# Side-Chain Changes in an Antibody Fv Against a Bacterial HIT Domain-Containing Protein

The target is a bacterial HIT domain-containing protein: MCLFCDIVEGKIPSTKVFENDKVLAFKDINPATPVHVLIVPKKHFDDILDMASSEEGKEALGDVLDAVPEVVKATGIDEGFRIINNCREFGGQTVKHVHFHILGGVKLSEKMI

The starting Fv, with its heavy chain (HC) and light chain (LC) each numbered sequentially: VH: QVQLQESGPGLVKPSETLSLTCTVSGFSVSDYLLHWVRQAPGKGLEWLGVIVAGVFTEYNTPFTSRLTISVDTSKNQFSLKLSSVTAADTAVYYCARYRNGRLDHWGQGTLVTVSS VL: EIVLTQSPDFQSVTPKEKVTITCRASQSVFEALHWYQQKPDQSPKLLIKHASTLDSGIPSRFSGSGSGTDFTLTINSLEAEDAATYYCQQSTQPPLTFGQGTKLEIK

Every structure and binding outcome here is a prediction from a modeled interface, not a measurement.

## Trial 1

For HC F56Y/LC A32R, predicted binding is far lower than for the starting design, our first template. In the template, HC Phe56 in CDR-H2 grazes target Ala74, and LC Ala32 in CDR-L1 rests against target Pro34. A long, charged arginine may not fit beside that proline, but the variant cannot be placed reliably enough to tell.

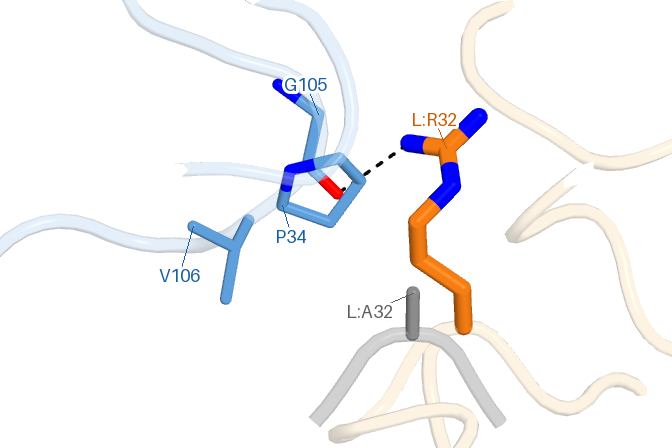
LC A32R near target Pro34, Gly105 and Val106, with the old side chain gray, the new one orange and target residues blue. The close-ups each come from a single predicted structure, whose polar contacts are dashed; the discussion ignores those that don't recur across predictions.

## Trial 2

The HC L33Y/R102W variant's predicted engagement fades sharply. HC Leu33 in CDR-H1 lies against target Ala74 and Thr75, while HC Arg102 in CDR-H3 forms a salt bridge with target Glu79. Tryptophan cannot replace that charge pair, and tyrosine may crowd the helix. No dependable complex emerges.

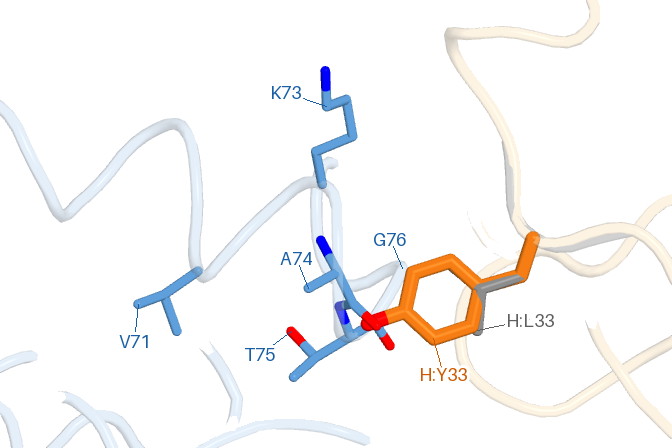
HC L33Y laid onto the template's pose, near target Ala74 and Thr75.

## Trial 3

Model output for HC R99K/LC S91G shows severely impaired binding. HC Arg99 pairs with target Asp78 and leans on Glu79, while LC Ser91 in CDR-L3 brushes target Pro34. Lysine keeps the charge, so arginine's reach and shape may matter, although glycine could also loosen its loop. The variant's placement is uncertain.

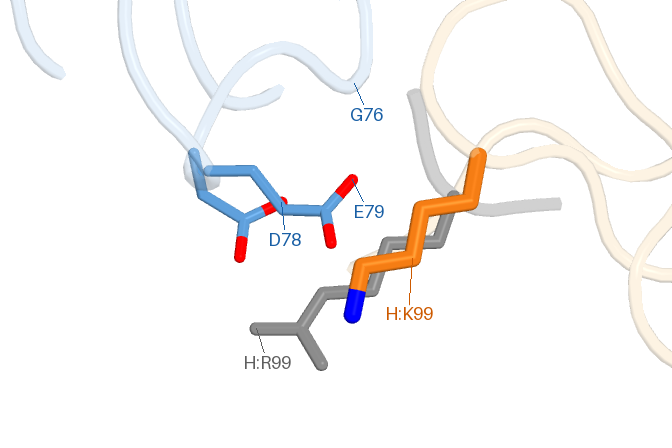
HC R99K beside target Asp78 and Glu79.

## Trial 4

With LC S91L/T92L, the binder is predicted to bind much less tightly. Both template residues face target Pro34, with LC Thr92 making the firmer contact. Two leucines may overfill this space, though their contacts cannot be established.

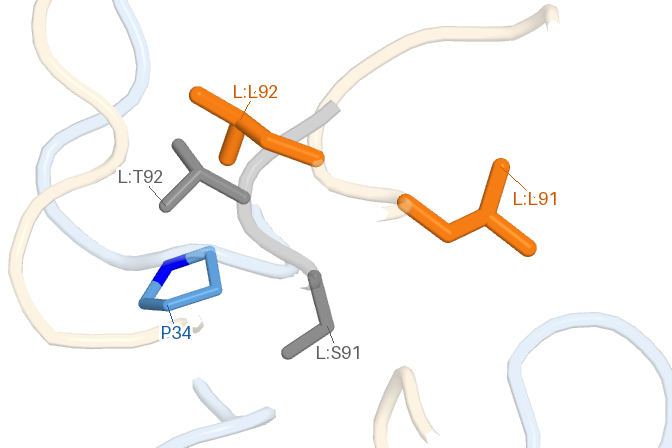
LC S91L/T92L around target Pro34.

## Trial 5

With HC Y98L/LC E31D, computed binding weakens greatly. HC Tyr98 only skims target Thr75 and Gly76, as LC Glu31 does target Val106. Such faint contacts do not explain the loss, and the variant yields no trustworthy structure.

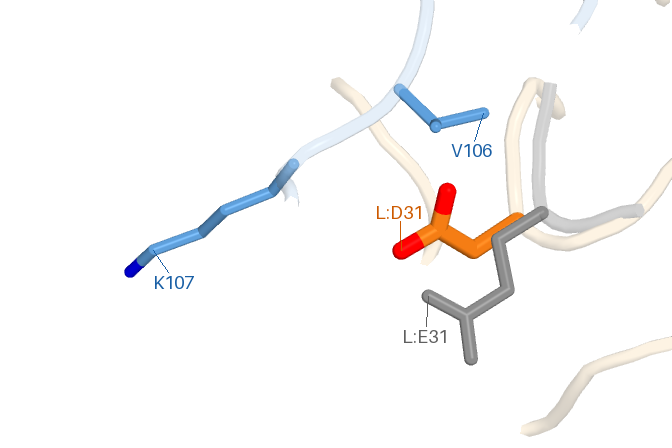
LC E31D near target Val106 and Lys107.

## Trial 6

For HC F56W/R99D, expected binding is far lower. HC Phe56 has little contact to lose, whereas aspartate replaces the salt-bridging HC Arg99 with a negative charge facing target Asp78 and Glu79. Repulsion is a plausible cause, although the new arrangement is unresolved.

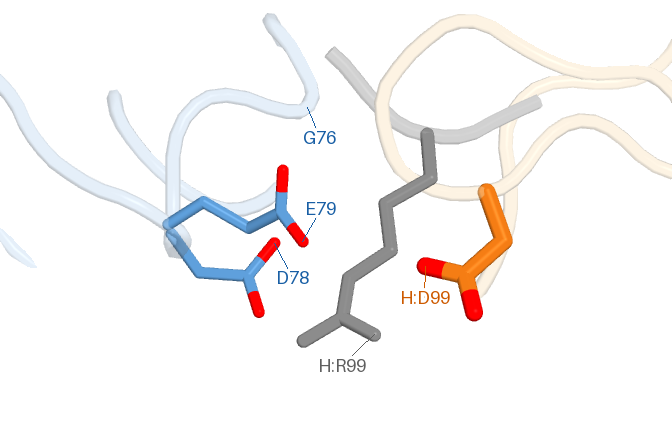
HC R99D facing target Asp78 and Glu79.

## Trial 7

The HC Y98N/LC F30M variant's predicted engagement intensifies, and it becomes the template. HC Asn98 gives up tyrosine's faint contacts. LC Met30 keeps phenylalanine's packing against target Thr33 and Pro34, but not against target Ala32. A flexible nonpolar chain may follow this loop more comfortably than a rigid ring, yet the contacts alone do not account for the gain.

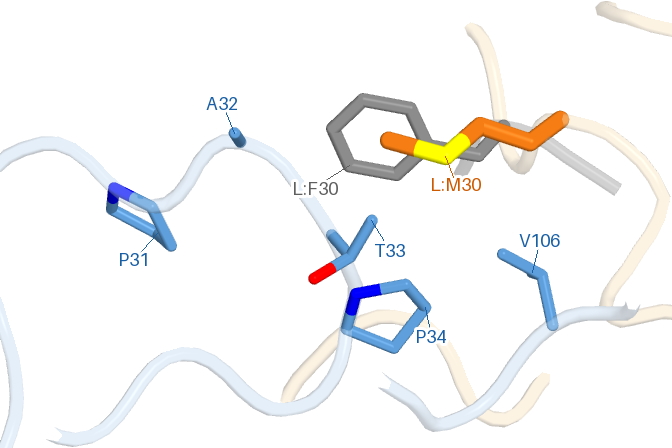
LC F30M along target Ala32, Thr33 and Pro34.

## Trial 8

Model output for HC L33K/LC M30F shows strongly impaired binding. HC Lys33 still meets target Thr75, LC Phe30 regains target Ala32, and HC Val52 picks up target Lys73. Added contact need not help: partly burying lysine's charge may be costly, and restoring phenylalanine may undo the previous gain.

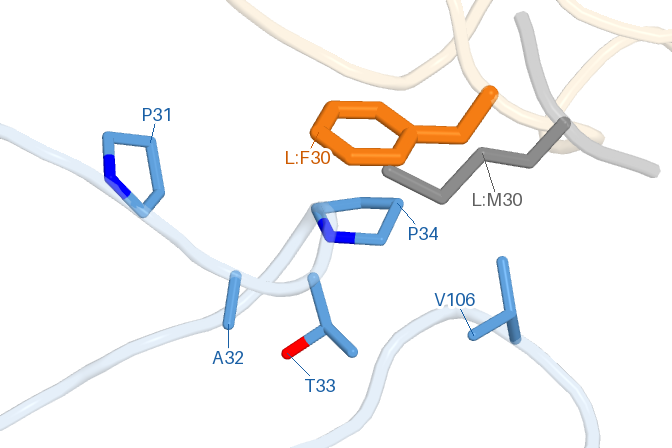
LC M30F along target Ala32, Thr33 and Pro34.

## Trial 9

With HC G101L/LC T92L, the modeled binder appears to bind about as tightly, so the template stays. HC Gly101 has no lasting contact, whereas leucine there reaches target Pro34, Val35 and Gly105. LC Leu92 sits on target Pro34 as threonine does. Either the new packing adds little or the changes offset each other.

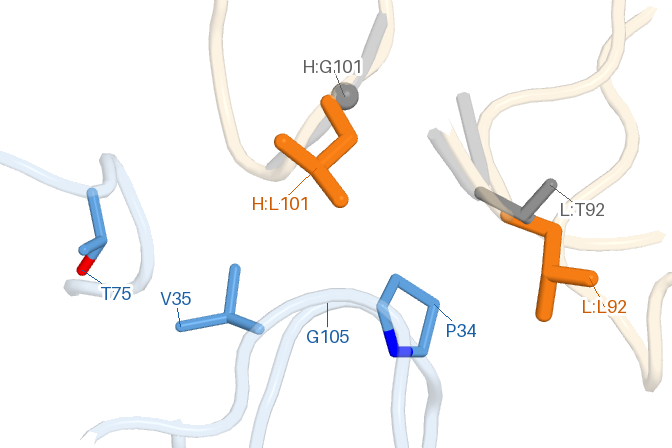
HC G101L/LC T92L near target Pro34, Val35 and Gly105.

## Trial 10

With HC D31N/L33F, predicted binding weakens drastically. HC Asp31 hardly reaches target Lys73, while HC Leu33 lies against target Thr75. Ring bulk or a lost attraction to the lysine could be responsible, but there is no reliable geometry to inspect.

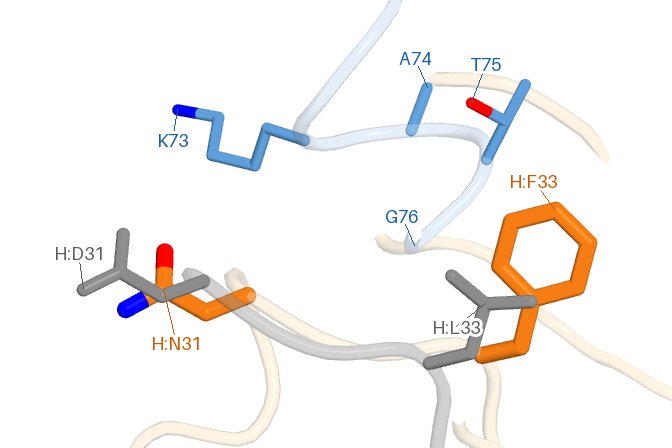
HC D31N/L33F near target Lys73 and Thr75.

## Trial 11

For HC L33I/F56Y, computed binding is roughly steady, and the template is kept. HC Ile33 retains target Thr75 and adds Ala74, which HC Tyr56 grazes just as phenylalanine does. HC Asn100 loses its packing against target Gly105. An aliphatic side chain of leucine's size seems acceptable at HC position 33.

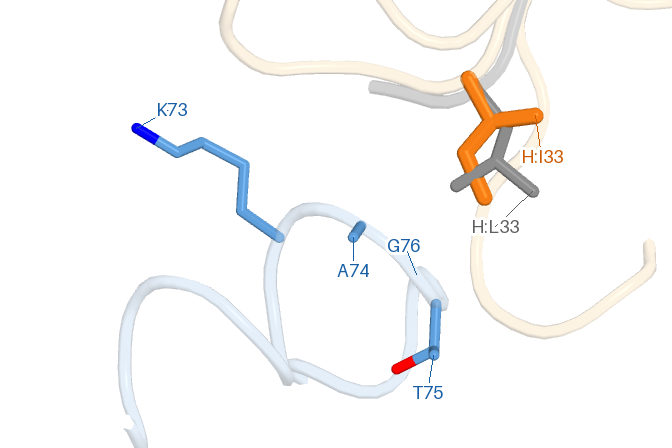
HC L33I beside target Ala74 and Thr75.

## Trial 12

The HC L33S/F56W variant's predicted engagement fades. HC Ser33 loses hold of target Thr75, HC Trp56 brushes target Lys27 instead of Ala74, and HC Asn100 again stops packing against target Gly105. Serine may be too small and polar to stand in for leucine, though its effect is not isolated.

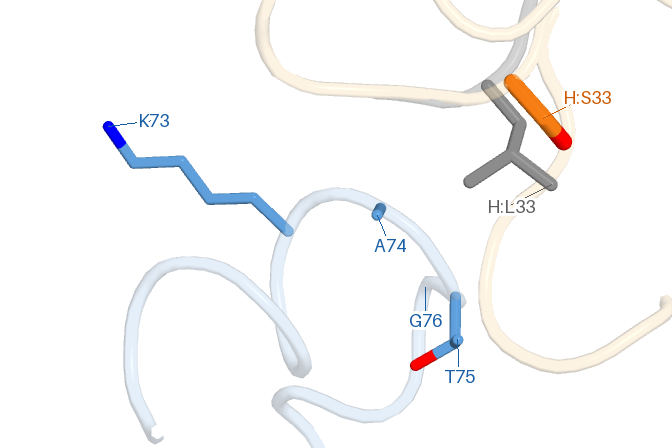
HC L33S near target Ala74 and Thr75.

## Trial 13

Model output for HC L33F/LC A32P shows greatly impaired binding. In the template, HC Leu33 meets target Thr75, and LC Ala32 lightly touches target Pro34, Gly105 and Val106. As in every trial with a ring at HC position 33, no convincing complex forms. That suggests crowding, although proline could also distort CDR-L1.

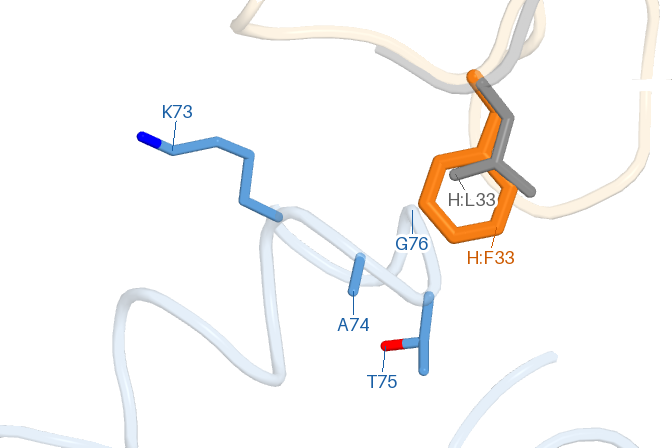
HC L33F laid onto the template's pose, near target Ala74 and Thr75.

## Trial 14

With HC V55M/F56W, the binder is predicted to bind more tightly, and both changes enter the template. Where HC Val55 only skims target Val17 and Ala74, methionine packs across target Phe18, Glu70, Lys73 and Ala74. HC Trp56 turns a glancing contact with target Ala74 into packing and a hydrogen bond to its backbone.

Methionine's length probably lets it span strand and helix, while tryptophan offers a ring NH that phenylalanine lacks. Tryptophan makes no such bond in trial 12, so its value may depend on its neighbors.

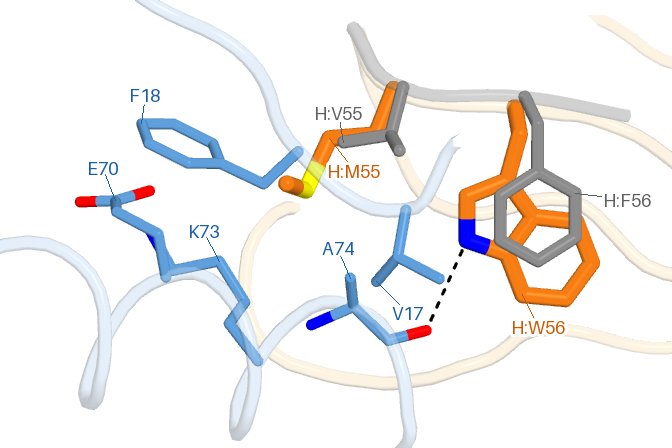
HC V55M/F56W against target Phe18, Glu70, Lys73 and Ala74.

## Trial 15

With HC D31Q/LC H50K, expected binding weakens severely. HC Asp31 has only marginal contact with target Lys73, as LC His50 in CDR-L2 has with target Gly105 and Val106. Both changes shift the charge toward positive near target lysines, which may be unfavorable, but the variant's position is too uncertain to confirm this.

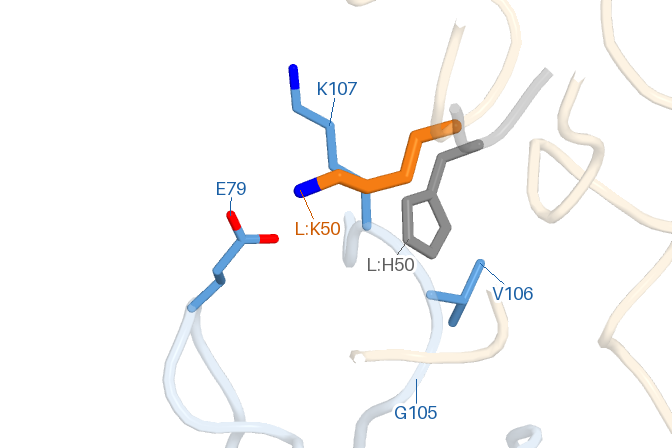
LC H50K near target Gly105, Val106 and Lys107.

## Trial 16

For HC M55N/N100H, predicted binding is far lower. Short, polar asparagine is unlikely to reproduce the broad packing of HC Met55. HC Asn100 hydrogen-bonds to target Glu79 and the backbone of Gly105, and its own backbone pairs with that of target Gly76. Histidine may upset this closely spaced network, although the new contacts cannot be assigned.

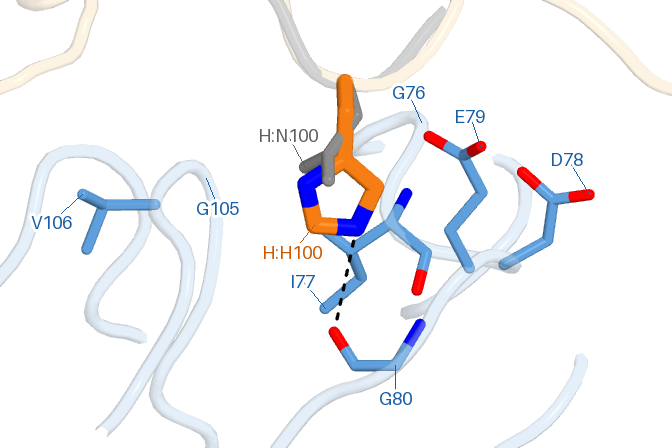
HC N100H among target Gly76, Glu79 and Gly105.

## Trial 17

The HC L33Q/R99N variant's computed engagement fades steeply. Glutamine brings a polar amide where leucine meets target Thr75, and neutral asparagine cannot keep arginine's salt bridge to target Asp78. Either could explain why the variant finds no settled position.

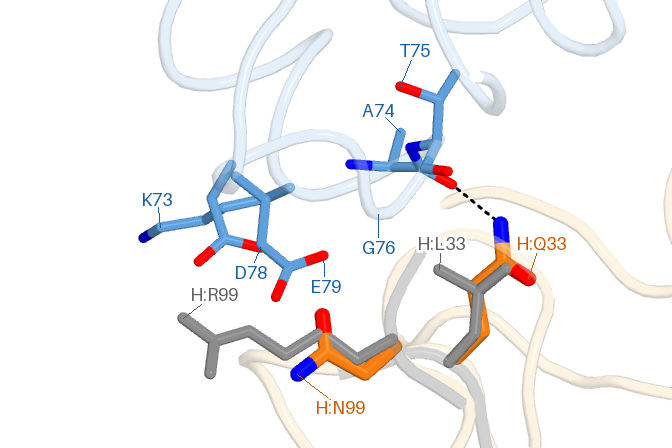
HC L33Q/R99N near target Thr75, Asp78 and Glu79.

## Trial 18

Model output for HC N98Y/G101L shows improved binding, and both changes are kept. Neither position has a stable contact in the template. Now HC Leu101 lies against target Pro34 and Gly105, and the restored HC Tyr98 brushes target Thr75.

Contacts also shift elsewhere. Target Lys73 gains a backbone hydrogen bond with HC Ser30 and packing from HC Val52, which leaves target Ala74. LC Met30 reaches target Ala32, while HC Leu33 and LC Thr92 lose their packing against target Thr75 and Pro34, respectively. Since the variant with HC G101L in trial 9 shows no gain, any benefit from leucine probably depends on its surroundings.

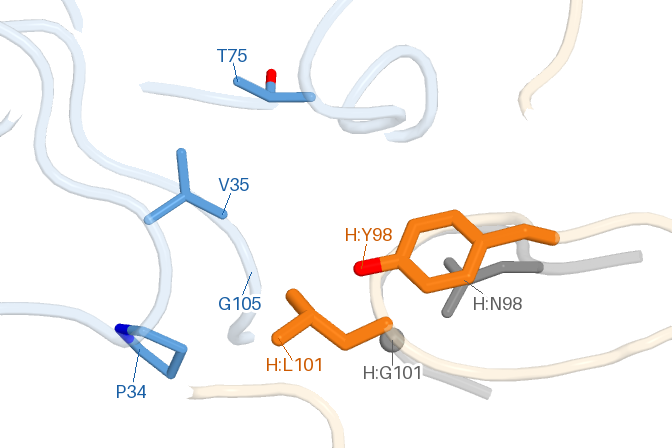
HC N98Y/G101L near target Pro34, Thr75 and Gly105.

## The best design

The trial 18 variant is best overall, with predicted binding far better than the start. It carries HC V55M/F56W/G101L and LC F30M, with HC position 98 back at tyrosine.

Its sequence: VH: QVQLQESGPGLVKPSETLSLTCTVSGFSVSDYLLHWVRQAPGKGLEWLGVIVAGMWTEYNTPFTSRLTISVDTSKNQFSLKLSSVTAADTAVYYCARYRNLRLDHWGQGTLVTVSS VL: EIVLTQSPDFQSVTPKEKVTITCRASQSVMEALHWYQQKPDQSPKLLIKHASTLDSGIPSRFSGSGSGTDFTLTINSLEAEDAATYYCQQSTQPPLTFGQGTKLEIK

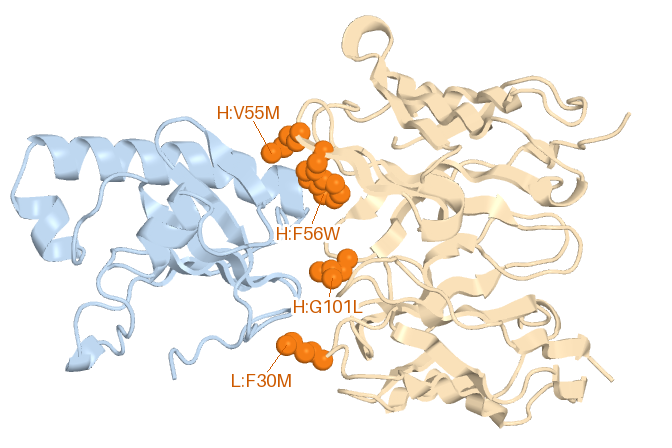
The whole final complex, with the target pale blue, the binder pale orange and side chains that differ from the start as orange spheres.

## What this target wants

The predictions favor a CDR-H3 that complements the target's acidic loop: HC Arg99 for target Asp78, HC Arg102 for target Glu79, and HC Asn100 for hydrogen bonds to target Gly76, Glu79 and Gly105.

Around this polar center, they favor nonpolar packing. Long, flexible HC Met55 and aromatic HC Trp56 cover the target helix near Ala74, with HC Ser30 and Val52 engaging target Lys73. HC Leu101, LC Met30 and small LC Ala32 gather around target Pro34, while LC Glu31 meets target Val106. HC position 33 fares best with leucine or isoleucine, even though its packing is absent from the final model.

The predictions disfavor variants that replace the CDR-H3 arginines or HC Asn100, put an aromatic, charged or polar residue at HC position 33, or place arginine or proline at LC position 32. Lightly contacting sites also deserve caution, since every variant altering HC Asp31, LC Glu31, LC His50 or LC Ser91 fares much worse. All changes come in pairs, so these single-position preferences remain inferences.